Scientist: What surface does this antibody Fv cover on its target, a carrier domain-containing protein from Paenibacillus? These are the sequences.

Target: MIERRDRRELEYKVVQIVQALLGTKEVSMETCLLGQHGILDSVTAVALVVQLEQAFEISFGDEDLTLDNLSSAGTIVAFLEKRMDDKDH

Starting design: VH: QVQLVQSGAEVKKPGSSVKVSCKASGYTSTKYILHWVRQAPGQGLEWIGVIFSVWGEIAYNQKFKGRATITADKSTSTAYMELSSLRSEDTAVYYCARIDVYTDIESLGNFVWGQGTLVTVSS VL: QIQLTQSPSSLSASVGDRVTITCSASSSVPSMYWYQQKPGKAPKAWIYKTSNLDSGVPSRFSGSGSGTDYTLTISSLQPEDFATYYCQQQNNPPFTFGGGTKVEIK

Modelled complex:
């Protein structure tokens, strides 16, 4: 279980997952993952979602699979923080 | 690693249907992507459709809209592709190709192809 | 739909030659996949995500490219490399294939 209060731990883990899927360390919080200039193709994007679900014990519905949520490690972390806050309430 | 075994060759008449199976075994995951692809004699590879197991979502090449039906049976780890209203130009080897996503391994699995199923459509 | 154009459609080369196969996409894709197919056999995964060799693929093979232009290169052609090579994009359905490049050994 990841502590929801530690944003730096979320950032590290999300970046690590993306780096492992791509086989490169050239991934930052701002790296465009999905969208017009995204570095992930559809198959790798599916794998990312699966890895995020397992790592953070969450489920993505169709409404969660958006560029607002998945376009970068930064937007993924923001989505995760909001989801973890909702579980506490 | 994953292994894919497909159903055997079939000879069909025009206007009929065929259902090809693809059974996964070995080191499988419940999270996978599986493609159906065909190859007419002497021709290249043509994508038919895909299952994204995570969401149960299925997408088709519009060329096969209304004729192709892709399904999966989780209890037997078997995917199916059914093609109806067969024509002679549907004569081809039909392949499944699958990649598994493993959560206890830090990388993706490799795409694995089934051995192919020859479907011959002739009068 | 994203169309992939492979070049050349066929080639003949001698053992030891450097061989380059190109794959051009009609619009930008983030990566390219490559498959080897020998006559009468199913395709085999060969290169994934542009430059990563699949298990068991000899180091004389390499992949590169970005945007619309991708290549598969064989640094020193061997007799066992006789096959047809296909590129594929997996960014947008339909997940299209290139037309293939048949490599023949002189």
């Amino acid at each position: 279980m990841i502590e929801r209060r530690d944003r730096r731990e979320l950032e590290y883990k999300v970046v690590q997952i993306v780096q492992a899927l791509l086989g490169t360390k050239e991934v930052s919080m701002e790296t465009c993952l999905l969208g017009q200039h995204g570095i992930l193709d559809s198959v790798t994007a599916v794998a990312l979602v699966v890895q995020l679900e397992q790592a953070f014990e969450i489920s993505f519905g169709d409404e969660d699979l958006t560029l607002d949520n998945l376009s970068s490690a930064g937007t993924i972390v923001a989505f995760l923080e909001k989801r973890m806050d909702d579980k506490d309430h | 690693q994953v292994q894919l075994v497909q159903s055997g060759a079939e000879v069909k008449k025009p206007g009929s249907s065929v259902k090809v199976s693809c059974k996964a075994s070995g080191y499988t995951s419940t999270k996978y992507i599986l493609h159906w692809v065909r190859q007419a004699p002497g021709q290249g590879l043509e994508w038919i459709g895909v299952i994204f197991s995570v969401w149960g979502e299925i997408a088709y090449n519009q060329k096969f809209k209304g004729r192709a039906t892709i399904t999966a049976d989780k209890s037997t780890s078997t995917a199916y592709m059914e093609l109806s209203s067969l024509r002679s130009e549907d004569t081809a080897v039909y392949y499944c190709a699958r990649i598994d996503v493993y959560t206890d391994i830090e990388s993706l699995g490799n795409f694995v192809w089934g051995q192919g199923t020859l479907v011959t459509v002739s009068s | 739909q994203i169309q992939l154009t492979q070049s050349p459609s066929s080639l003949s080369a001698s053992v030891g030659d450097r061989v380059t196969i190109t794959c051009s996409a009609s619009s930008s894709v983030p990566s390219m996949y490559w498959y080897q197919q020998k006559p009468g056999k199913a395709p085999k995964a060969w290169i994934y995500k542009t430059s990563n060799l699949d298990s068991g693929v000899p180091s004389r093979f390499s992949g590169s490219g970005s945007g619309t232009d991708y290549t598969l290169t064989i640094s020193s052609l061997q007799p066992e490399d006789f096959a047809t090579y296909y590129c594929q994009q997996q960014n947008n359905p339909p997940f299209t294939f290139g037309g293939g490049t048949k490599v023949e050994i002189k």

Colleague: It covers a largely hydrophobic helix face, running from target S42 through V43, V46, A47 and V50 to Q54, and the preceding loop, which carries the acidic target D41. All the structures and binding changes here are computed predictions, not measurements. Binder residues are labelled heavy or light and numbered sequentially along each chain.

Scientist: The first trial is heavy T103→P, in CDR-H3. What happens?

Colleague: The threonine rests against target Q54, and replacing it gives a predicted gain. Proline keeps that contact and adds target V50. Other contacts rearrange, with heavy K31 forming a salt bridge to target E53. The ring may help by stiffening the loop while offering a nonpolar surface to the helix. This mutation is carried forward.

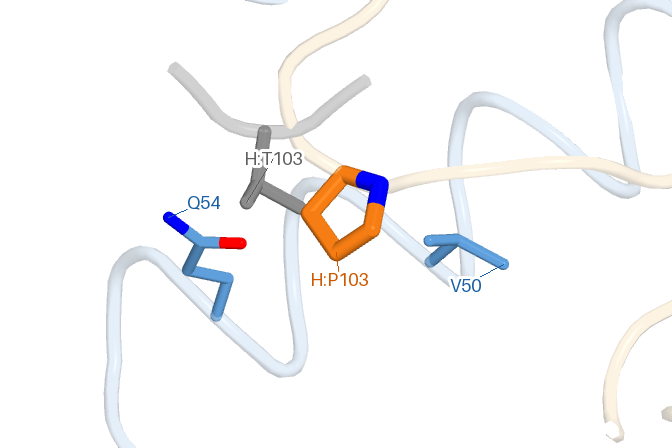
Heavy T103→P beside target V50 and Q54, with the old side chain gray, the new one orange and target residues blue. In every panel, a dashed line is a polar contact in that particular model; only those that persist from model to model count as bonds in the text.

Scientist: What about heavy G109→Y, in the same loop?

Colleague: The glycine has no stable contact with the target. With tyrosine, the design is predicted to bind much more tightly. The ring lies on target V43 and A47, and heavy I99 now reaches that valine too, while heavy F111 and L108 give up their contacts with the pair. Tyrosine probably fills space over a hydrophobic patch. This becomes the best design so far.

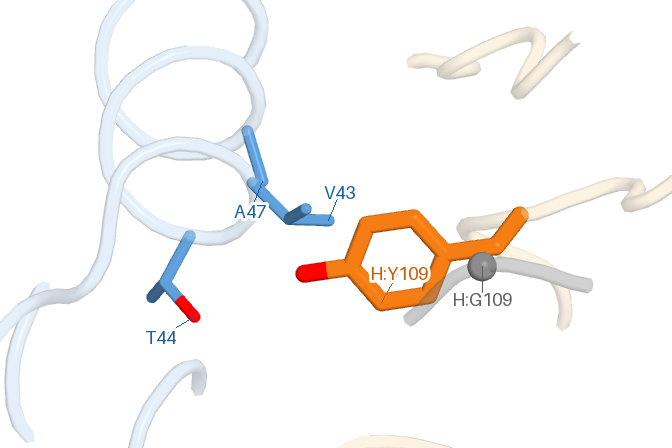
Heavy G109→Y with target V43, T44 and A47.

Scientist: Heavy I99 now touches target V43. How does heavy I99→V fare?

Colleague: Predicted binding is sharply reduced, so isoleucine stays. Valine has no lasting target contact, and heavy I105 loses its contact with target A20. Being one carbon smaller seems enough to leave the side chain short of the helix.

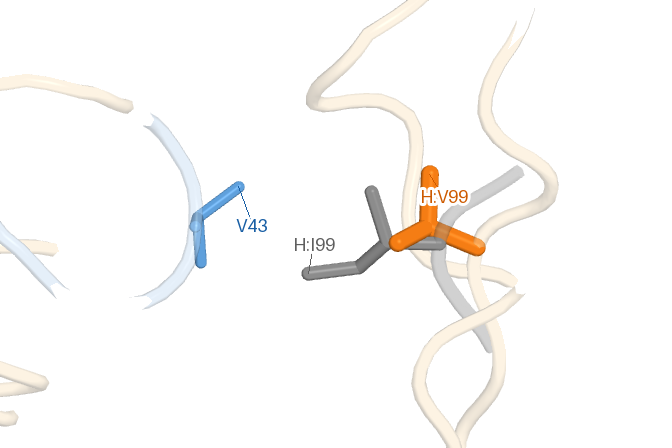
Heavy I99→V with target V43.

Scientist: And heavy Y109→H, changing the ring that lies on target V43 and A47?

Colleague: That is a large predicted loss. Histidine holds neither residue, and heavy I99 comes off target V43, although heavy F111 and L108 regain their earlier contacts. A smaller, more polar ring is probably a poor cover for these nonpolar side chains.

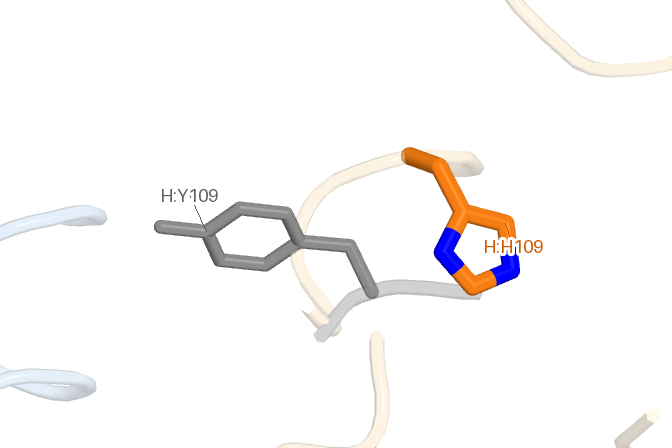
Heavy Y109→H, with the old binder laid onto the new pose and no target residue near enough to be drawn.

Scientist: In CDR-H2, what does heavy G56→K do?

Colleague: The glycine only grazes target D62, and predicted binding is essentially unchanged. Lysine also just brushes the aspartate, with no salt bridge, so a nearby opposite charge appears to be insufficient. Glycine is kept.

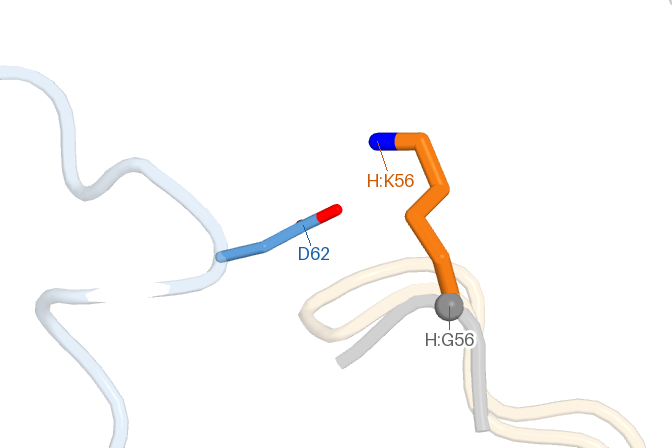
Heavy G56→K with target D62.

Scientist: Suppose the tyrosine over target V43 and A47 becomes proline, heavy Y109→P?

Colleague: It is expected to hurt. Proline makes no consistent target contact, heavy P103 leaves target Q54, and both heavy L108 and light K49 lose target L21. Proline presumably lacks the reach of tyrosine and may also bend the loop.

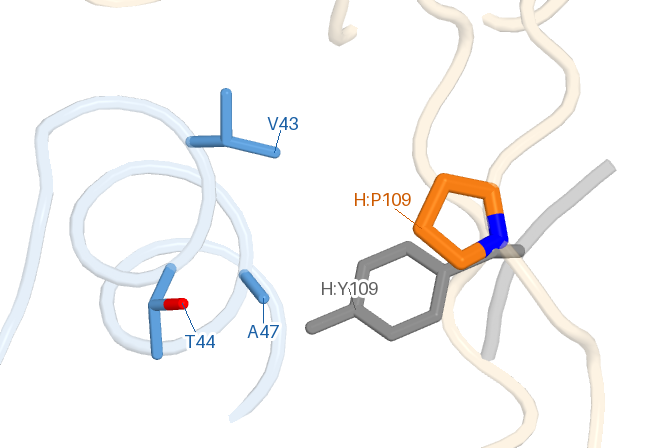
Heavy Y109→P with target V43, T44 and A47.

Scientist: In CDR-L1, how does light S31→R compare with the best design so far?

Colleague: The serine hydrogen-bonds to target D41. The predicted effect is neutral, and the mutation is not kept. Arginine bonds to the backbone of target I39 and lies against target D41 and T44, but heavy I99, I105 and L108 lose hydrophobic contacts. Those changes may cancel out.

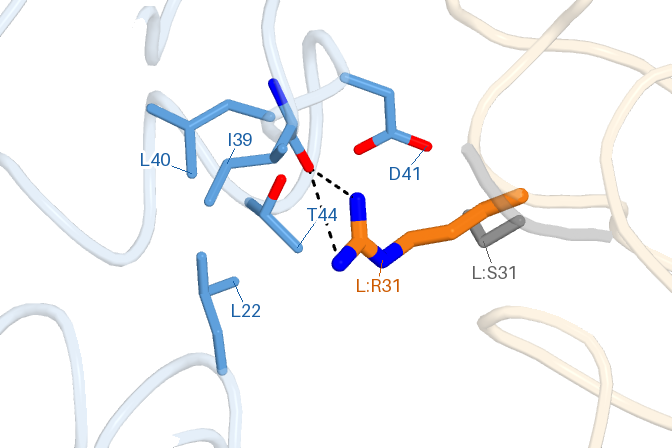
Light S31→R with target L22, I39, L40, D41 and T44.

Scientist: And light S31→D, which puts an acid in place of that partner of target D41?

Colleague: Predicted binding stays about level. The two negative charges sit close together, while light K49 moves its hydrogen bond from the backbone of target L21 to target T44. The contacts don't clearly explain why the repulsion is tolerated. Serine remains.

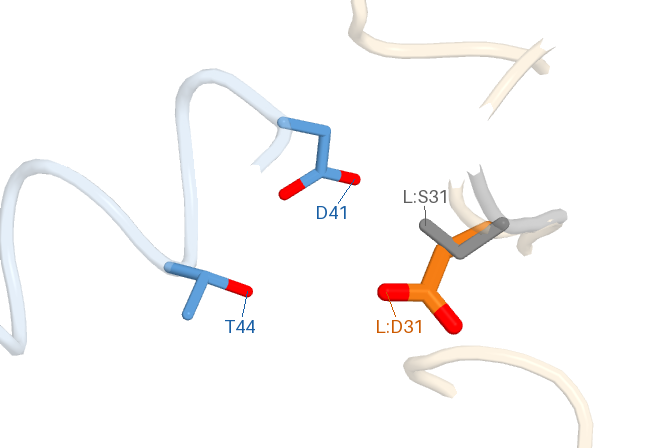
Light S31→D with target D41 and T44.

Scientist: What comes of heavy I33→Y, in CDR-H1?

Colleague: The isoleucine sits against target V43 and V46. With tyrosine, the design is predicted to bind far more weakly. The complex cannot be modelled reliably, so there are no new contacts to interpret. One possibility is that the ring is too bulky for the space against the helix.

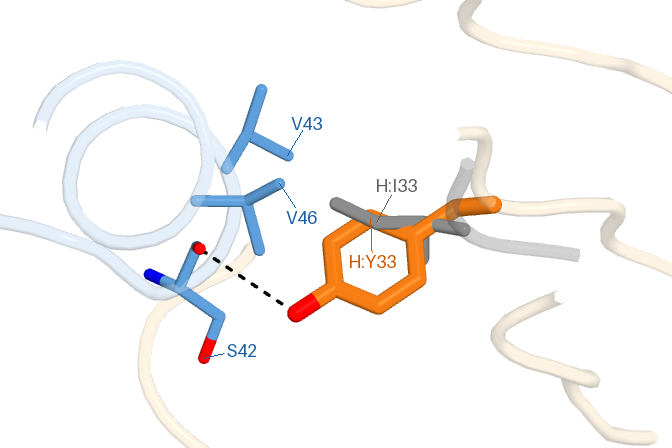
Heavy I33→Y with target S42, V43 and V46.

Scientist: And light Q90→L, in CDR-L3?

Colleague: The glutamine touches target V43 and has backbone hydrogen bonds with target S42. Little change in binding is predicted, and glutamine stays. Leucine preserves all of these contacts, though light N91 loses its own bond to target S42. Bonds made through the backbone plausibly depend little on the side chain.

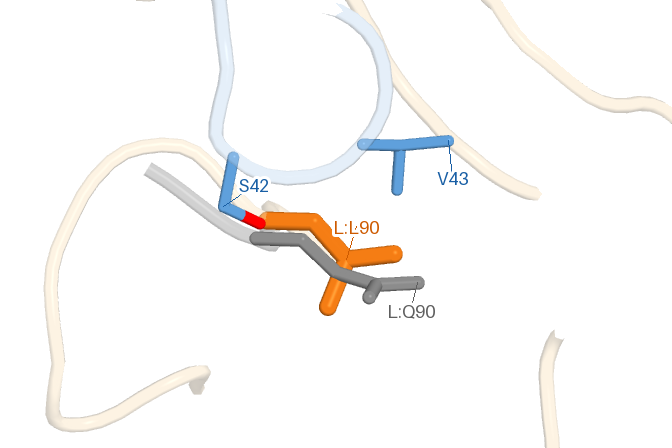
Light Q90→L with target S42 and V43.

Scientist: How does light Y33→K turn out?

Colleague: This CDR-L1 tyrosine hydrogen-bonds to target D41 and presses against both it and target V43. The predicted effect is strongly negative. Despite its complementary charge, lysine finds no stable partner, and heavy Y109, light P30 and light Q90 also lose packing. A flexible chain probably cannot replace a rigid ring that covers the surface while positioning a hydroxyl.

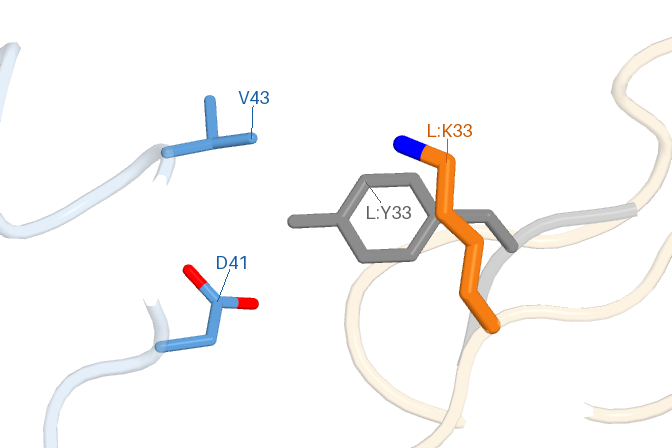
Light Y33→K with target D41 and V43.

Scientist: What if methionine replaces the ring on target V43 and A47, heavy Y109→M?

Colleague: Predicted binding is reduced. Methionine keeps target V43 but misses A47, and heavy I105 and L108 come away from target A20 and L21. Hydrophobic character alone seems insufficient without the breadth of the tyrosine ring.

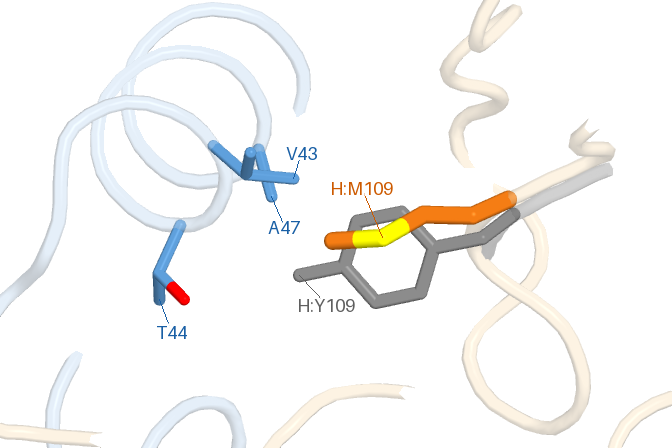
Heavy Y109→M with target V43, T44 and A47.

Scientist: Next door, what does heavy L108→T change?

Colleague: The leucine leans on target L21, and the variant is expected to bind about equally well. Threonine gives up that contact and only skims target A47, which suggests that this packing contributes little. The mutation is not carried forward.

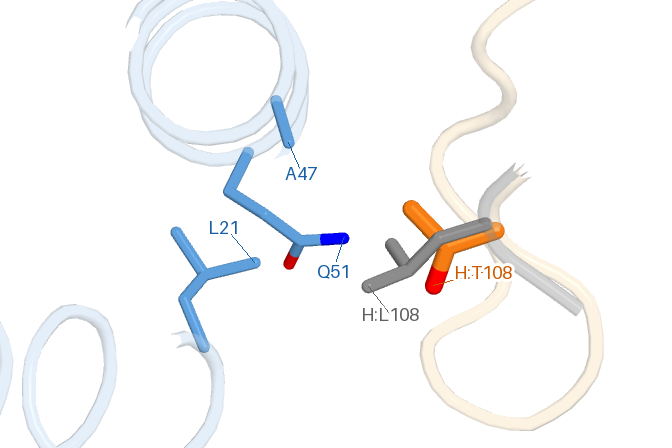
Heavy L108→T with target L21, A47 and Q51.

Scientist: And light Y33→V, at the tyrosine that meets target D41 and V43?

Colleague: A large loss is predicted. Valine supplies neither the hydrogen bond nor the packing, and heavy W55, P103 and I105 lose contacts too. Together with lysine, it suggests that this position needs both reach and a well-placed hydrogen-bond donor, though neither trial separates the two.

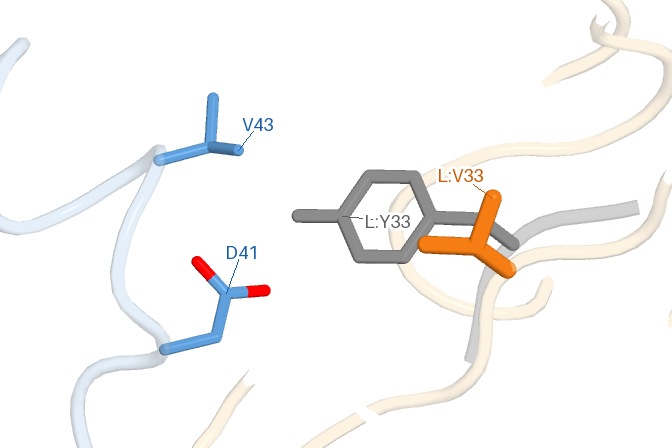
Light Y33→V with target D41 and V43.

Scientist: Heavy W55→Y exchanges aromatic residues in CDR-H2. What follows?

Colleague: The tryptophan covers target A45 and V46, and the swap leaves predicted binding much the same. Tyrosine settles on target L65 instead, apparently trading one hydrophobic contact for another of similar value. Tryptophan is retained.

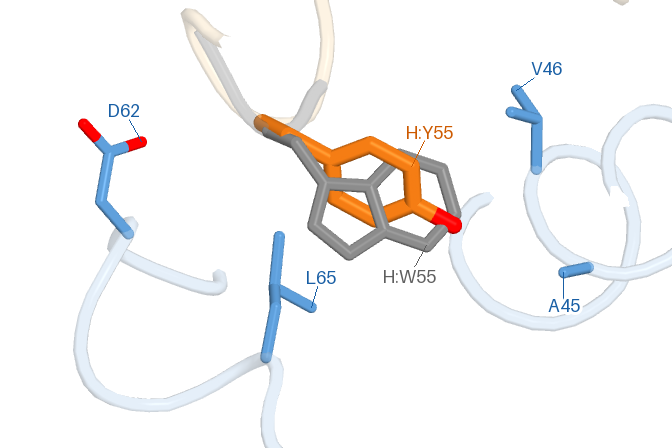
Heavy W55→Y with target A45, V46, D62 and L65.

Scientist: What about light N91→S?

Colleague: The asparagine has a backbone hydrogen bond with target S42. The mutation is expected neither to help nor to hurt, and is left out. Serine lies against target D41 instead, perhaps making up for the missing bond.

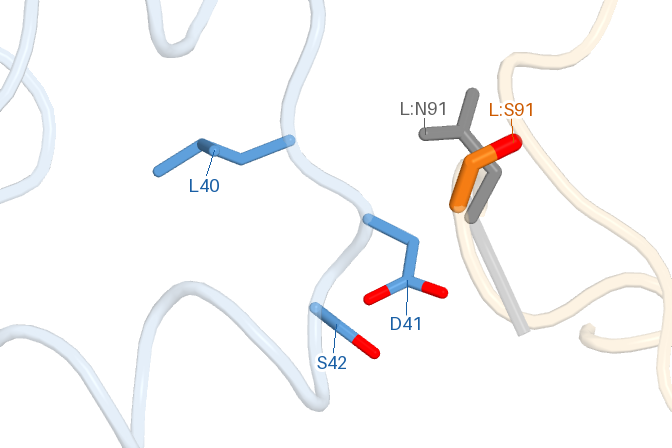
Light N91→S with target L40, D41 and S42.

Scientist: And heavy P103→T, restoring the starting residue with heavy Y109 now present?

Colleague: Here the proline touches target V50 and Q54 and has a backbone hydrogen bond with target Q51. Reverting it is expected to hurt badly. Threonine keeps the packing, but the hydrogen bond goes, as do the contacts of heavy I105 and L108 with target A20 and L21. That points to proline working mainly through the shape of the loop.

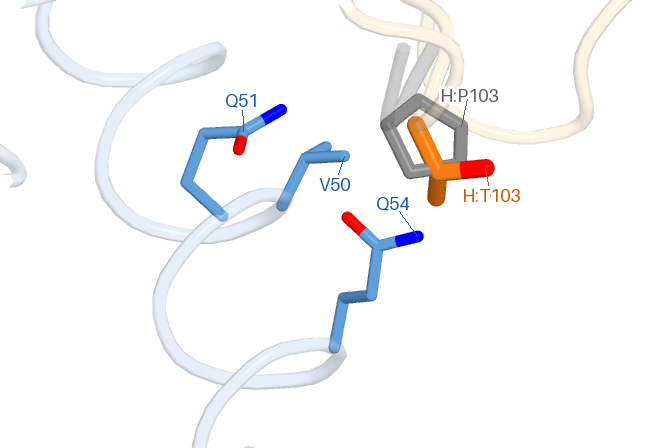
Heavy P103→T with target V50, Q51 and Q54.

Scientist: Which design is best overall?

Colleague: The one carrying heavy T103→P and heavy G109→Y. It is predicted to bind much more tightly than the start, and its interface is modelled with confidence.

Final design: VH: QVQLVQSGAEVKKPGSSVKVSCKASGYTSTKYILHWVRQAPGQGLEWIGVIFSVWGEIAYNQKFKGRATITADKSTSTAYMELSSLRSEDTAVYYCARIDVYPDIESLYNFVWGQGTLVTVSS VL: QIQLTQSPSSLSASVGDRVTITCSASSSVPSMYWYQQKPGKAPKAWIYKTSNLDSGVPSRFSGSGSGTDYTLTISSLQPEDFATYYCQQQNNPPFTFGGGTKVEIK

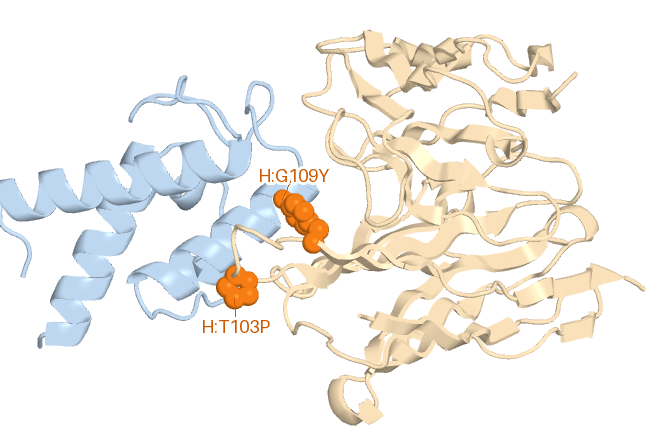
The whole final complex, with the target pale blue, the binder pale orange and the side chains that differ from the start as orange spheres.

Scientist: So what does this target want from a binder?

Colleague: The predictions favor closely fitted nonpolar cover around target V43, V46 and A47, with tyrosine at heavy 109 and isoleucine at heavy 33 and heavy 99. They also favor proline at heavy 103, probably to shape CDR-H3 against the helix, and tyrosine at light 33, which joins packing on target V43 to a hydrogen bond with target D41.

Heavy 55, 56 and 108 and light 31, 90 and 91 tolerate the mutations tried, without a predicted gain, even when a positive charge is placed near a target aspartate. What the predictions advise against is shortening heavy I99, putting a bulky ring at heavy 33, reverting heavy P103, or trading heavy Y109 or light Y33 for a smaller or more flexible side chain.